The binder covers a β-sheet surface and its adjoining loops on a YtkA-like domain-containing protein from Shouchella. Glutamates are plentiful here, interspersed with histidines and hydrophobic side chains.

Target sequence: MKQRWLTATVLGVVALSGCSEKEETPSLSAEAIEVAFEMAEEQLELENIVLEAKVMQGDEPVDDAEEVVFEVWPYDDREESEFHEASYAESGLYQAPLALEEAGIYMVQVHVTARGMHVMPTQPLFAGEISESEIEQFEEGN

Starting minibinder: QPPPDFPGDPDTPVPIPAPESPEGIDEFFDERVRRLGLDPDSPRVQRYYEFMREVFERRFRELRQ

A model of the two together, with the target as the first chain:
């Protein structure tokens, strides 16, 4: 029977030199801002839509964006855009009410300016009852 | 997806900081036109700028309160 336990003596005096390189150059960690829509693409009601976007920089909620504006247009008529300024809610979430007069397919683009950057993602919005032929026409052109 | 109205990938951040004062609003829009390749004569682009000018001007008034 041999059982060999080597007890390692840990000599744990690490005198860290107090002279780490001065790495306090201001780190402008310019992580890109990330913007995601938070509302569903399908909206059955036309009058009570809440447009939502979440703005983050890494794990940090961005609560000081200078611009959060939703642009909404009928998918086939970019020139008919309407603009809706968002308000900050919490945790990086920005919201704007939208009331539409007609069911249809729309595009939504949120214009965000924050942290010296501009980002403007786009998402479709299927509002109200939309026929299968309209959906197929949208998918063929988009 | 239809092509975006802006050149490049709209999900990629572009370095266009917000104006720091009312005097900077026009330069901000000129820089955005240049960097995003917008048509400054487009009625949509003009409506967007009129909307955002009011947003920024209100923001500056509130900051001076």
């Amino acid at each position: 029977m041999k059982q060999r336990w080597l007890t390692a003596t840990v000599l744990g005096v690490v005198a860290l030199s107090g002279c780490s390189e001065k790495e306090e150059t201001p780190s402008l960690s310019a992580e890109a801002i990330e913007v995601a829509f938070e509302m569903a693409e399908e909206q059955l009601e036309l009058e009570n839509i809440v447009l939502e976007a979440k703005v983050m920089q890494g794990d940090e909620p961005v609560d000081d964006a200078e611009e959060v504006v939703f642009e909404v247009w009928p998918y086939d008529d970019r020139e008919e855009s309407e603009f809706h300024e968002a308000s900050y809610a919490e945790s990086g979430l920005y919201q704007a009410p939208l009331a539409l007069e007609e069911a249809g397919i729309y595009m939504v683009q949120v214009h965000v300016t924050a942290r010296g950057m501009h980002v403007m993602p786009t998402q479709p919005l299927f509002a109200g009852e939309i026929s299968e032929s309209e959906i197929e026409q949208f998918e063929e052109g988009n | 997806q239809p092509p975006p109205d802006f050149p490049g990938d709209p999900d990629t951040p572009v370095p266009i900081p917000a104006p720091e004062s009312p005097e900077g609003i026009d330069e901000f829009f000129d820089e955005r036109v240049r960097r995003l390749g917008l048509d400054p004569d487009s009625p949509r682009v003009q409506r967007y700028y009129e909307f955002m000018r009011e947003v920024f001007e209100r923001r500056f008034r509130e900051l001076r309160q």

The 65-residue binder lays a long N-terminal loop along target Gly116 to Met120. Its first helix sits over target His118, and its second crosses the strands bearing target Glu67, Val69, Phe83 and Glu85. All structures here are modelled, and all effects on binding are computed rather than measured. Each candidate is compared with the parent sequence, the best design so far, and changes always refer to binder residues.

## Candidate 1

As a result of Gln1Ser/Met52Asn, predicted affinity decreases. In the second helix, Met52 rests against target Glu67 and Val69. Asn52 hydrogen-bonds to that glutamate but no longer reaches the valine, which suggests that a short polar side chain is a poor substitute for hydrophobic bulk here. Position 1 has no lasting contact in either form.

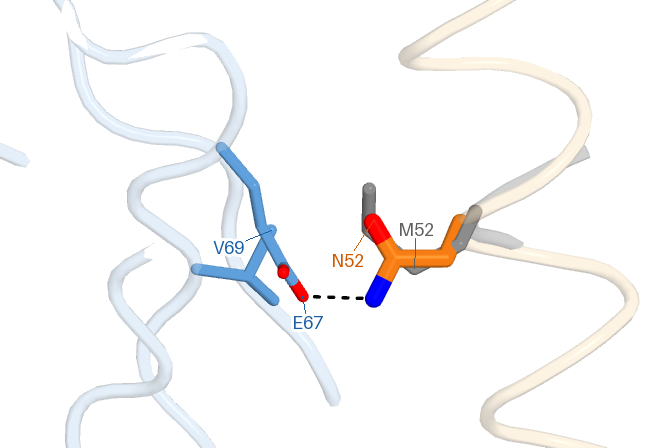
Met52Asn beside target Glu67 and Val69, with the old side chain gray, the new one orange and target residues blue. Each close-up shows one of several predicted models, with close polar atoms joined by dashes; a bond that most other predictions lack is treated as absent in the text.

## Candidate 2

Predicted affinity after Pro13Met/Arg47Lys/Arg58Tyr is greatly reduced. In the loop, Met13 keeps the proline's contacts with target Ala32 and Met117 but loses Val119. Lys47 shifts a hydrogen bond from the backbone of target Glu79 to that of Ser81. Tyr58 gives up the salt bridge to target Glu85, plausibly an important part of the cost.

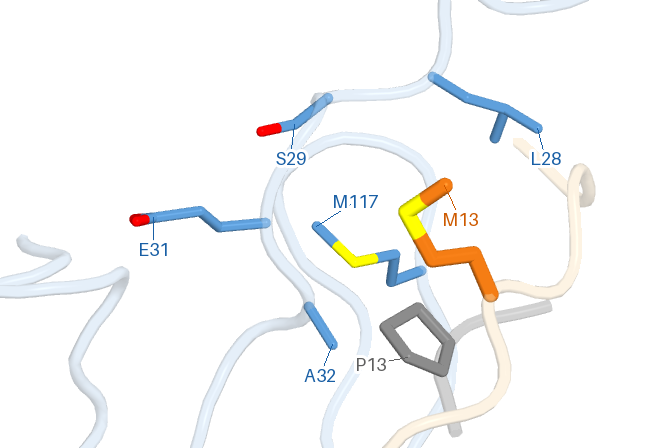
Pro13Met near target Ala32 and Met117, with the old binder laid onto the new pose.

## Candidate 3

It seems that Pro10Ile/Pro13Tyr/Val55Arg, placed in the parent sequence, is highly unfavorable to modelled binding. In the parent, Pro10 touches target Met120, Pro13 nestles among target Ala32, Met117 and Val119, and Val55 meets target Glu85. The candidate cannot be placed reliably, so its contacts are unknown. Removing two prolines may loosen the loop.

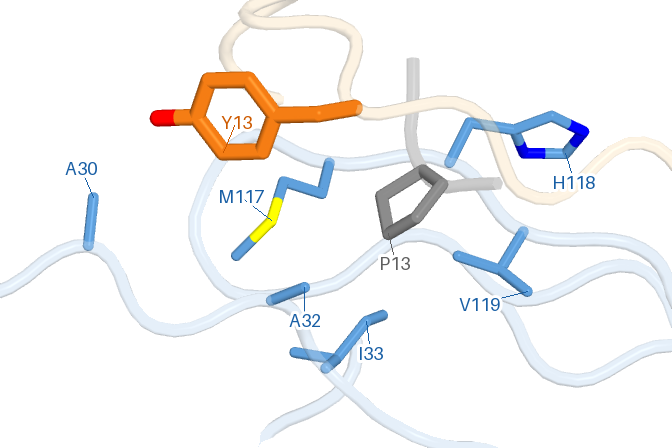
Pro13Tyr laid onto the parent's pose, near target Ala32, Met117 and Val119.

## Candidate 4

Once Tyr48Asn/Arg58His is in the sequence, affinity is predicted to be much lower. Tyr48 hydrogen-bonds to target Glu67 and lies against Phe83 and His111, whereas the smaller asparagine reaches only the phenylalanine. His58 loses the salt bridge to target Glu85, and binder Arg32 lets go of target Thr113 and His118. Any of these losses may contribute.

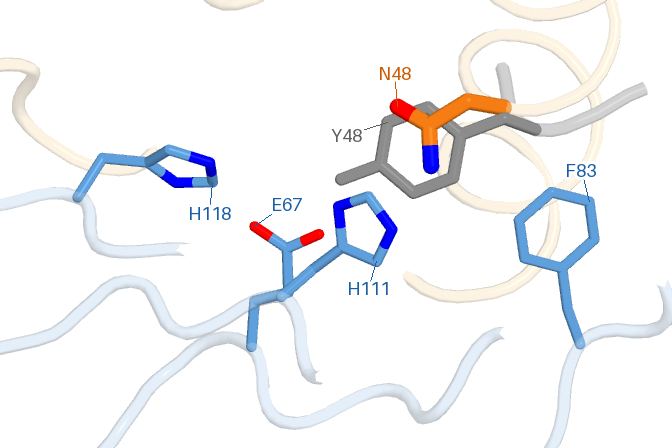
Tyr48Asn with target Glu67, Phe83, His111 and His118.

## Candidate 5

One would expect the Met52Leu/Val55Ile variant to bind more tightly than the parent sequence. Leu52 stays against target Glu67 without reaching Val69, and Ile55 keeps the contact with target Glu85. Binder Tyr48 gains a hydrogen bond to target His111, which binder Phe6 stops touching. These aliphatic side chains may seat the second helix better, and both changes carry forward.

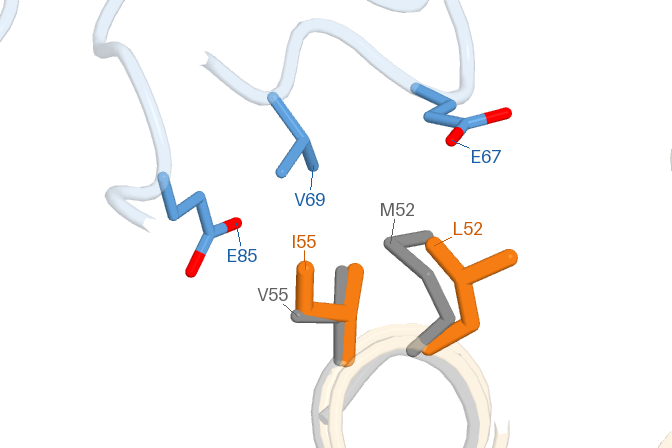
Met52Leu/Val55Ile near target Glu67, Val69 and Glu85, with the old binder laid onto the new pose.

## Candidate 6

With Asp5Pro/Leu36Tyr/Leu52Met, binding holds about steady, per the model. In the first helix, Tyr36 keeps the leucine's contact with target Met120 and adds packing and a hydrogen bond with target His118. Pro5 drops a salt bridge to target Arg78, Met52 regains target Val69, and binder Tyr48 loses its bond to target His111. Gains and losses may cancel, and the parent stays.

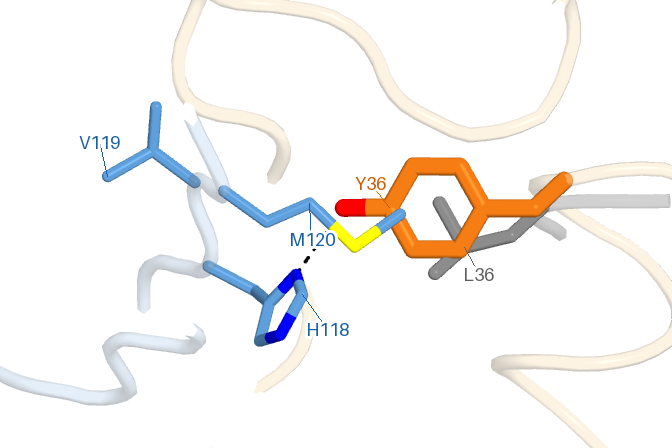
Leu36Tyr beside target His118, Val119 and Met120.

## Candidate 7

As a result of Thr12Val/Arg32Leu/Arg64Gln, computed affinity increases. Arg32, in the first helix, forms a salt bridge with target Glu67 and hydrogen bonds with target Thr113 and His118. Leu32 simply leans on that histidine, while binder Phe28 now meets the threonine. Burying a charge is costly, so nonpolar packing may serve better here. However, Val12, which grazes the target, and Gln64, which has no lasting contact, may also contribute. All three changes enter the parent sequence.

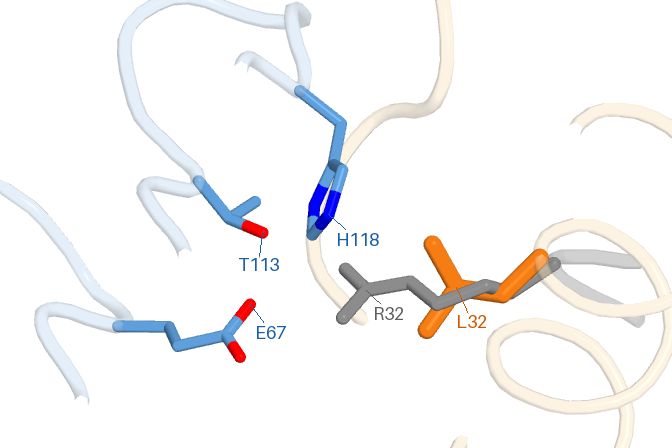
Arg32Leu with target Glu67, Thr113 and His118.

## Candidate 8

Modelled affinity after Phe51Ala/Leu52Ala is reduced. The Phe51 ring spans target Val69, Phe83, His84 and Glu85, of which alanine retains only Phe83. Ala52 just brushes target Glu67, where leucine sits firmly. Binder Tyr48 and Phe56 settle against that glutamate, but apparently cannot make up for the missing bulk.

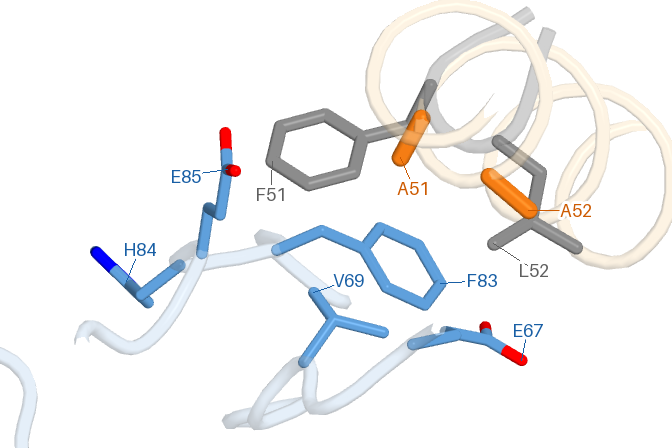
Phe51Ala/Leu52Ala over target Glu67, Val69, Phe83, His84 and Glu85.

## Candidate 9

It seems that Pro10Asn/Pro17Arg is of little consequence for predicted binding. Asn10 preserves the main-chain hydrogen bond to target Met120, and Arg17, like the proline, only skims target Gly116. The loop gains contacts, including binder Asp9 against target Pro121 and Thr122, without evident benefit. Neither change is kept.

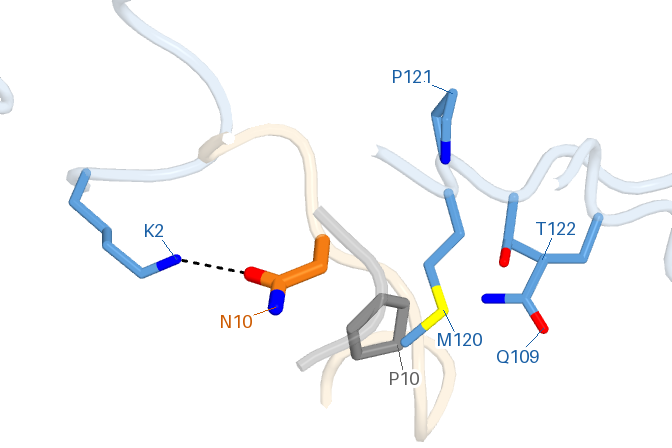
Pro10Asn near target Met120, Pro121 and Thr122.

## Candidate 10

Once Pro13Glu/Ala18Leu is in the sequence, expected affinity is far lower. Glu13 retains the proline's partners and adds a hydrogen bond to the backbone of target Ile33, while Leu18 touches target Glu66 as alanine does. The contacts do not explain the drop. Possible causes include lost loop rigidity and a charge placed in a nonpolar patch.

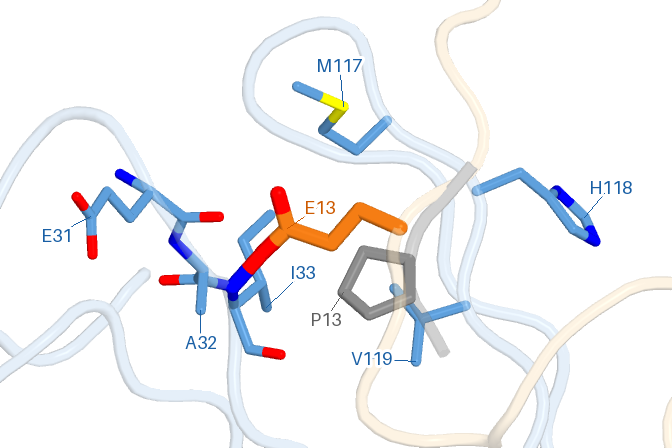
Pro13Glu among target Ala32, Ile33, Met117 and Val119.

## Candidate 11

One would expect the Leu36Phe/Phe51Asp variant to bind far more weakly than the parent sequence. No trustworthy arrangement of the complex emerges. In the parent, Leu36 touches target Met120 and Phe51 covers the patch around target Val69 and Phe83. Aspartate would strip that cover and bring negative charge near target Glu85, a likely problem, though the effect of Phe36 cannot be separated.

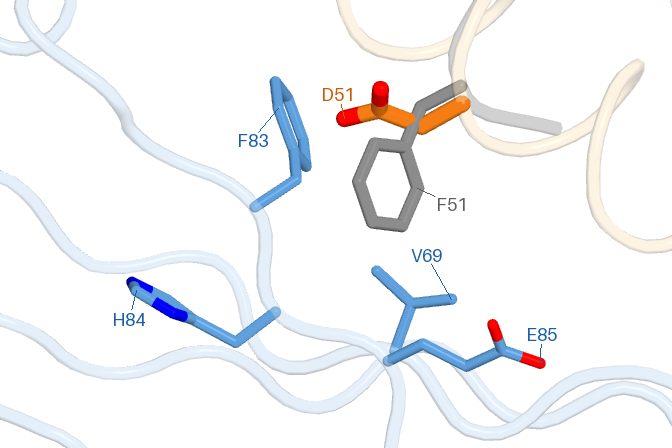
Phe51Asp laid onto the parent's pose, with target Val69, Phe83, His84 and Glu85.

## Candidate 12

With Ile55Arg/Arg58Tyr, binding drops, per the model. Arg55 lies against target Glu85 as isoleucine does, and takes over the salt bridge that Tyr58 cannot make. Moving the charge one helical turn thus appears not to replace a hydrophobic residue at 55 paired with arginine at 58.

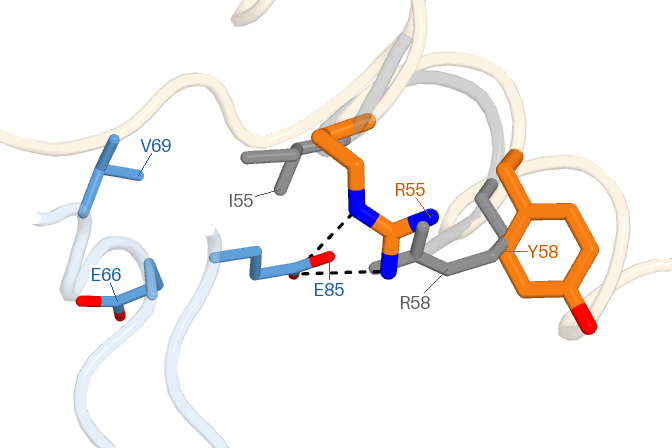
Ile55Arg/Arg58Tyr near target Glu66, Val69 and Glu85.

## Candidate 13

As a result of Pro10Asp/Leu32Arg/Ile55Arg, predicted affinity decreases. Arg32 and Arg55 form salt bridges with target Glu67 and Glu85, respectively. However, position 32 leaves target His118, binder Phe28 leaves target Thr113, and Asp10 loses the main-chain bond to target Met120. The added charge pairs seem worth less than the contacts lost.

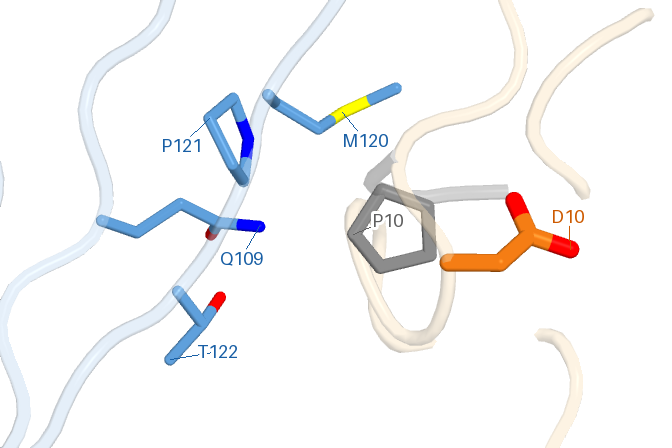
Pro10Asp near target Gln109, Met120, Pro121 and Thr122.

## Candidate 14

Computed affinity after Leu36Tyr/Tyr49Phe is improved. Tyr36 again keeps target Met120 while adding packing and a hydrogen bond with target His118, a combination leucine cannot offer. Neither residue at 49 engages the target steadily. Tyr36 is therefore the likelier contributor, perhaps masked by its companions in candidate 6, although Phe49 could act through the binder's fold. Both changes carry forward.

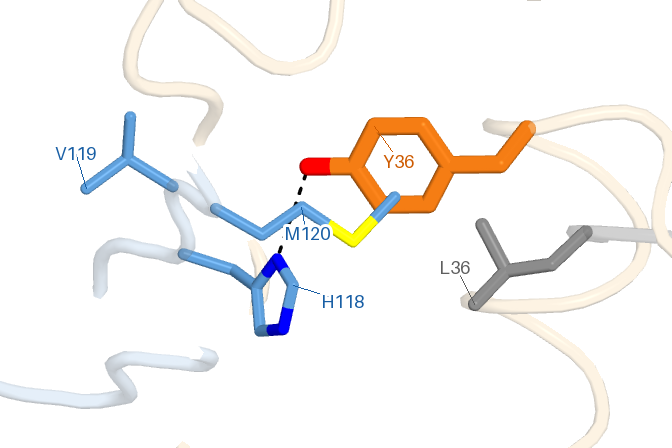
Leu36Tyr with target His118, Val119 and Met120.

## Candidate 15

It seems that Pro15Ser/Phe56Lys, placed in the parent sequence, is unfavorable to predicted binding. Phe56 rests on target Glu66, whereas Lys56 pairs with target Glu67. Binder Tyr48 loses its hydrogen bond to that same Glu67, possibly through competition. Position 15 makes only glancing contact either way, though serine may loosen the loop.

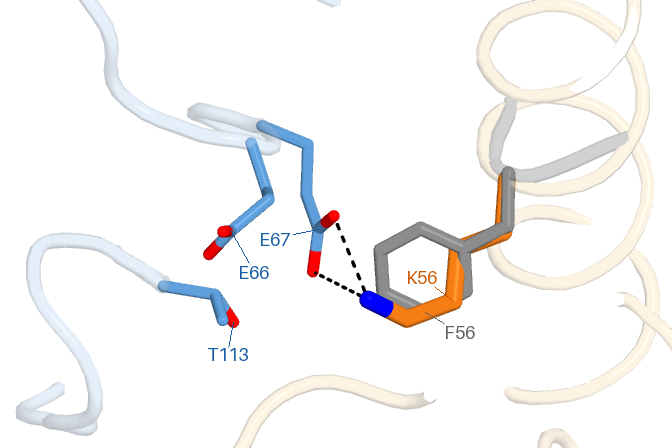
Phe56Lys beside target Glu66, Glu67 and Thr113.

## Candidate 16

Once Val12Phe/Arg44Lys is in the sequence, affinity is predicted to be much lower. In the parent, Arg44 forms a salt bridge with target Glu71 and fits against the target loop at Arg78 and Ser81, while Val12 grazes target His118 and Val119. The candidate's placement is too uncertain to read. Lysine may lack arginine's reach, or phenylalanine may crowd the binder's loop.

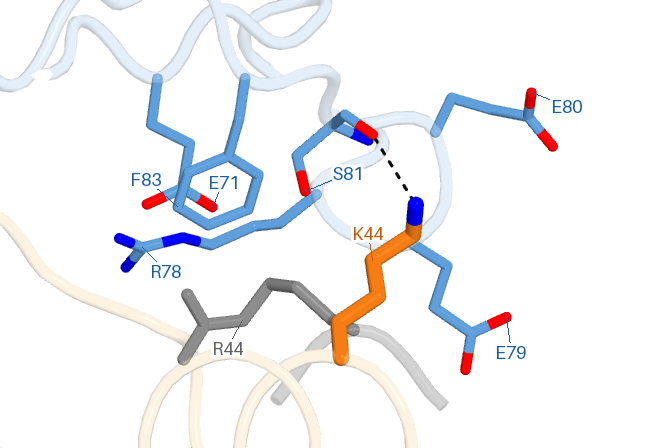
Arg44Lys laid onto the parent's pose, near target Glu71, Arg78, Glu79 and Ser81.

## What the target favors

The best design is candidate 14, which carries Thr12Val/Arg32Leu/Leu36Tyr/Tyr49Phe/Met52Leu/Val55Ile/Arg64Gln. It is predicted to bind far better than the start, with a confidently modelled interface.

Final sequence: QPPPDFPGDPDVPVPIPAPESPEGIDEFFDELVRRYGLDPDSPRVQRYFEFLREIFERRFRELQQ

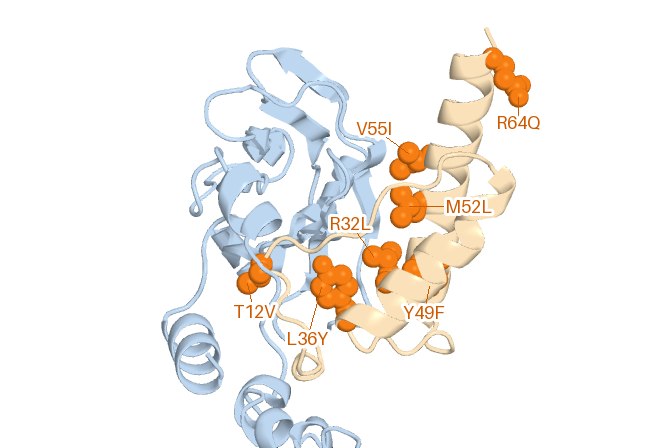
The whole final complex, with the target pale blue, the binder pale orange and side chains that differ from the start as orange spheres.

Although this surface is acidic, the predictions favor a hydrophobic and aromatic center on the binder. In the second helix, that means Phe51 over target Val69 and Phe83, Tyr48 hydrogen-bonding to target Glu67 and His111, and Leu52, Ile55 and Phe56 lying along target glutamates. In the first helix, they favor Leu32 and Tyr36 against target His118. Arg44 and Arg58 supply flanking salt bridges to target Glu71 and Glu85. The favored loop keeps Pro13 in its nonpolar patch and makes main-chain hydrogen bonds from positions 10, 14 and 16 to target Met120, His118 and Gly116.

Since every candidate combines changes, these individual roles remain inferences. The predictions argue against replacing Pro13 or the flanking arginines, shrinking the aromatics at 48 and 51, and trading hydrophobic side chains at 32, 55 or 56 for extra salt bridges.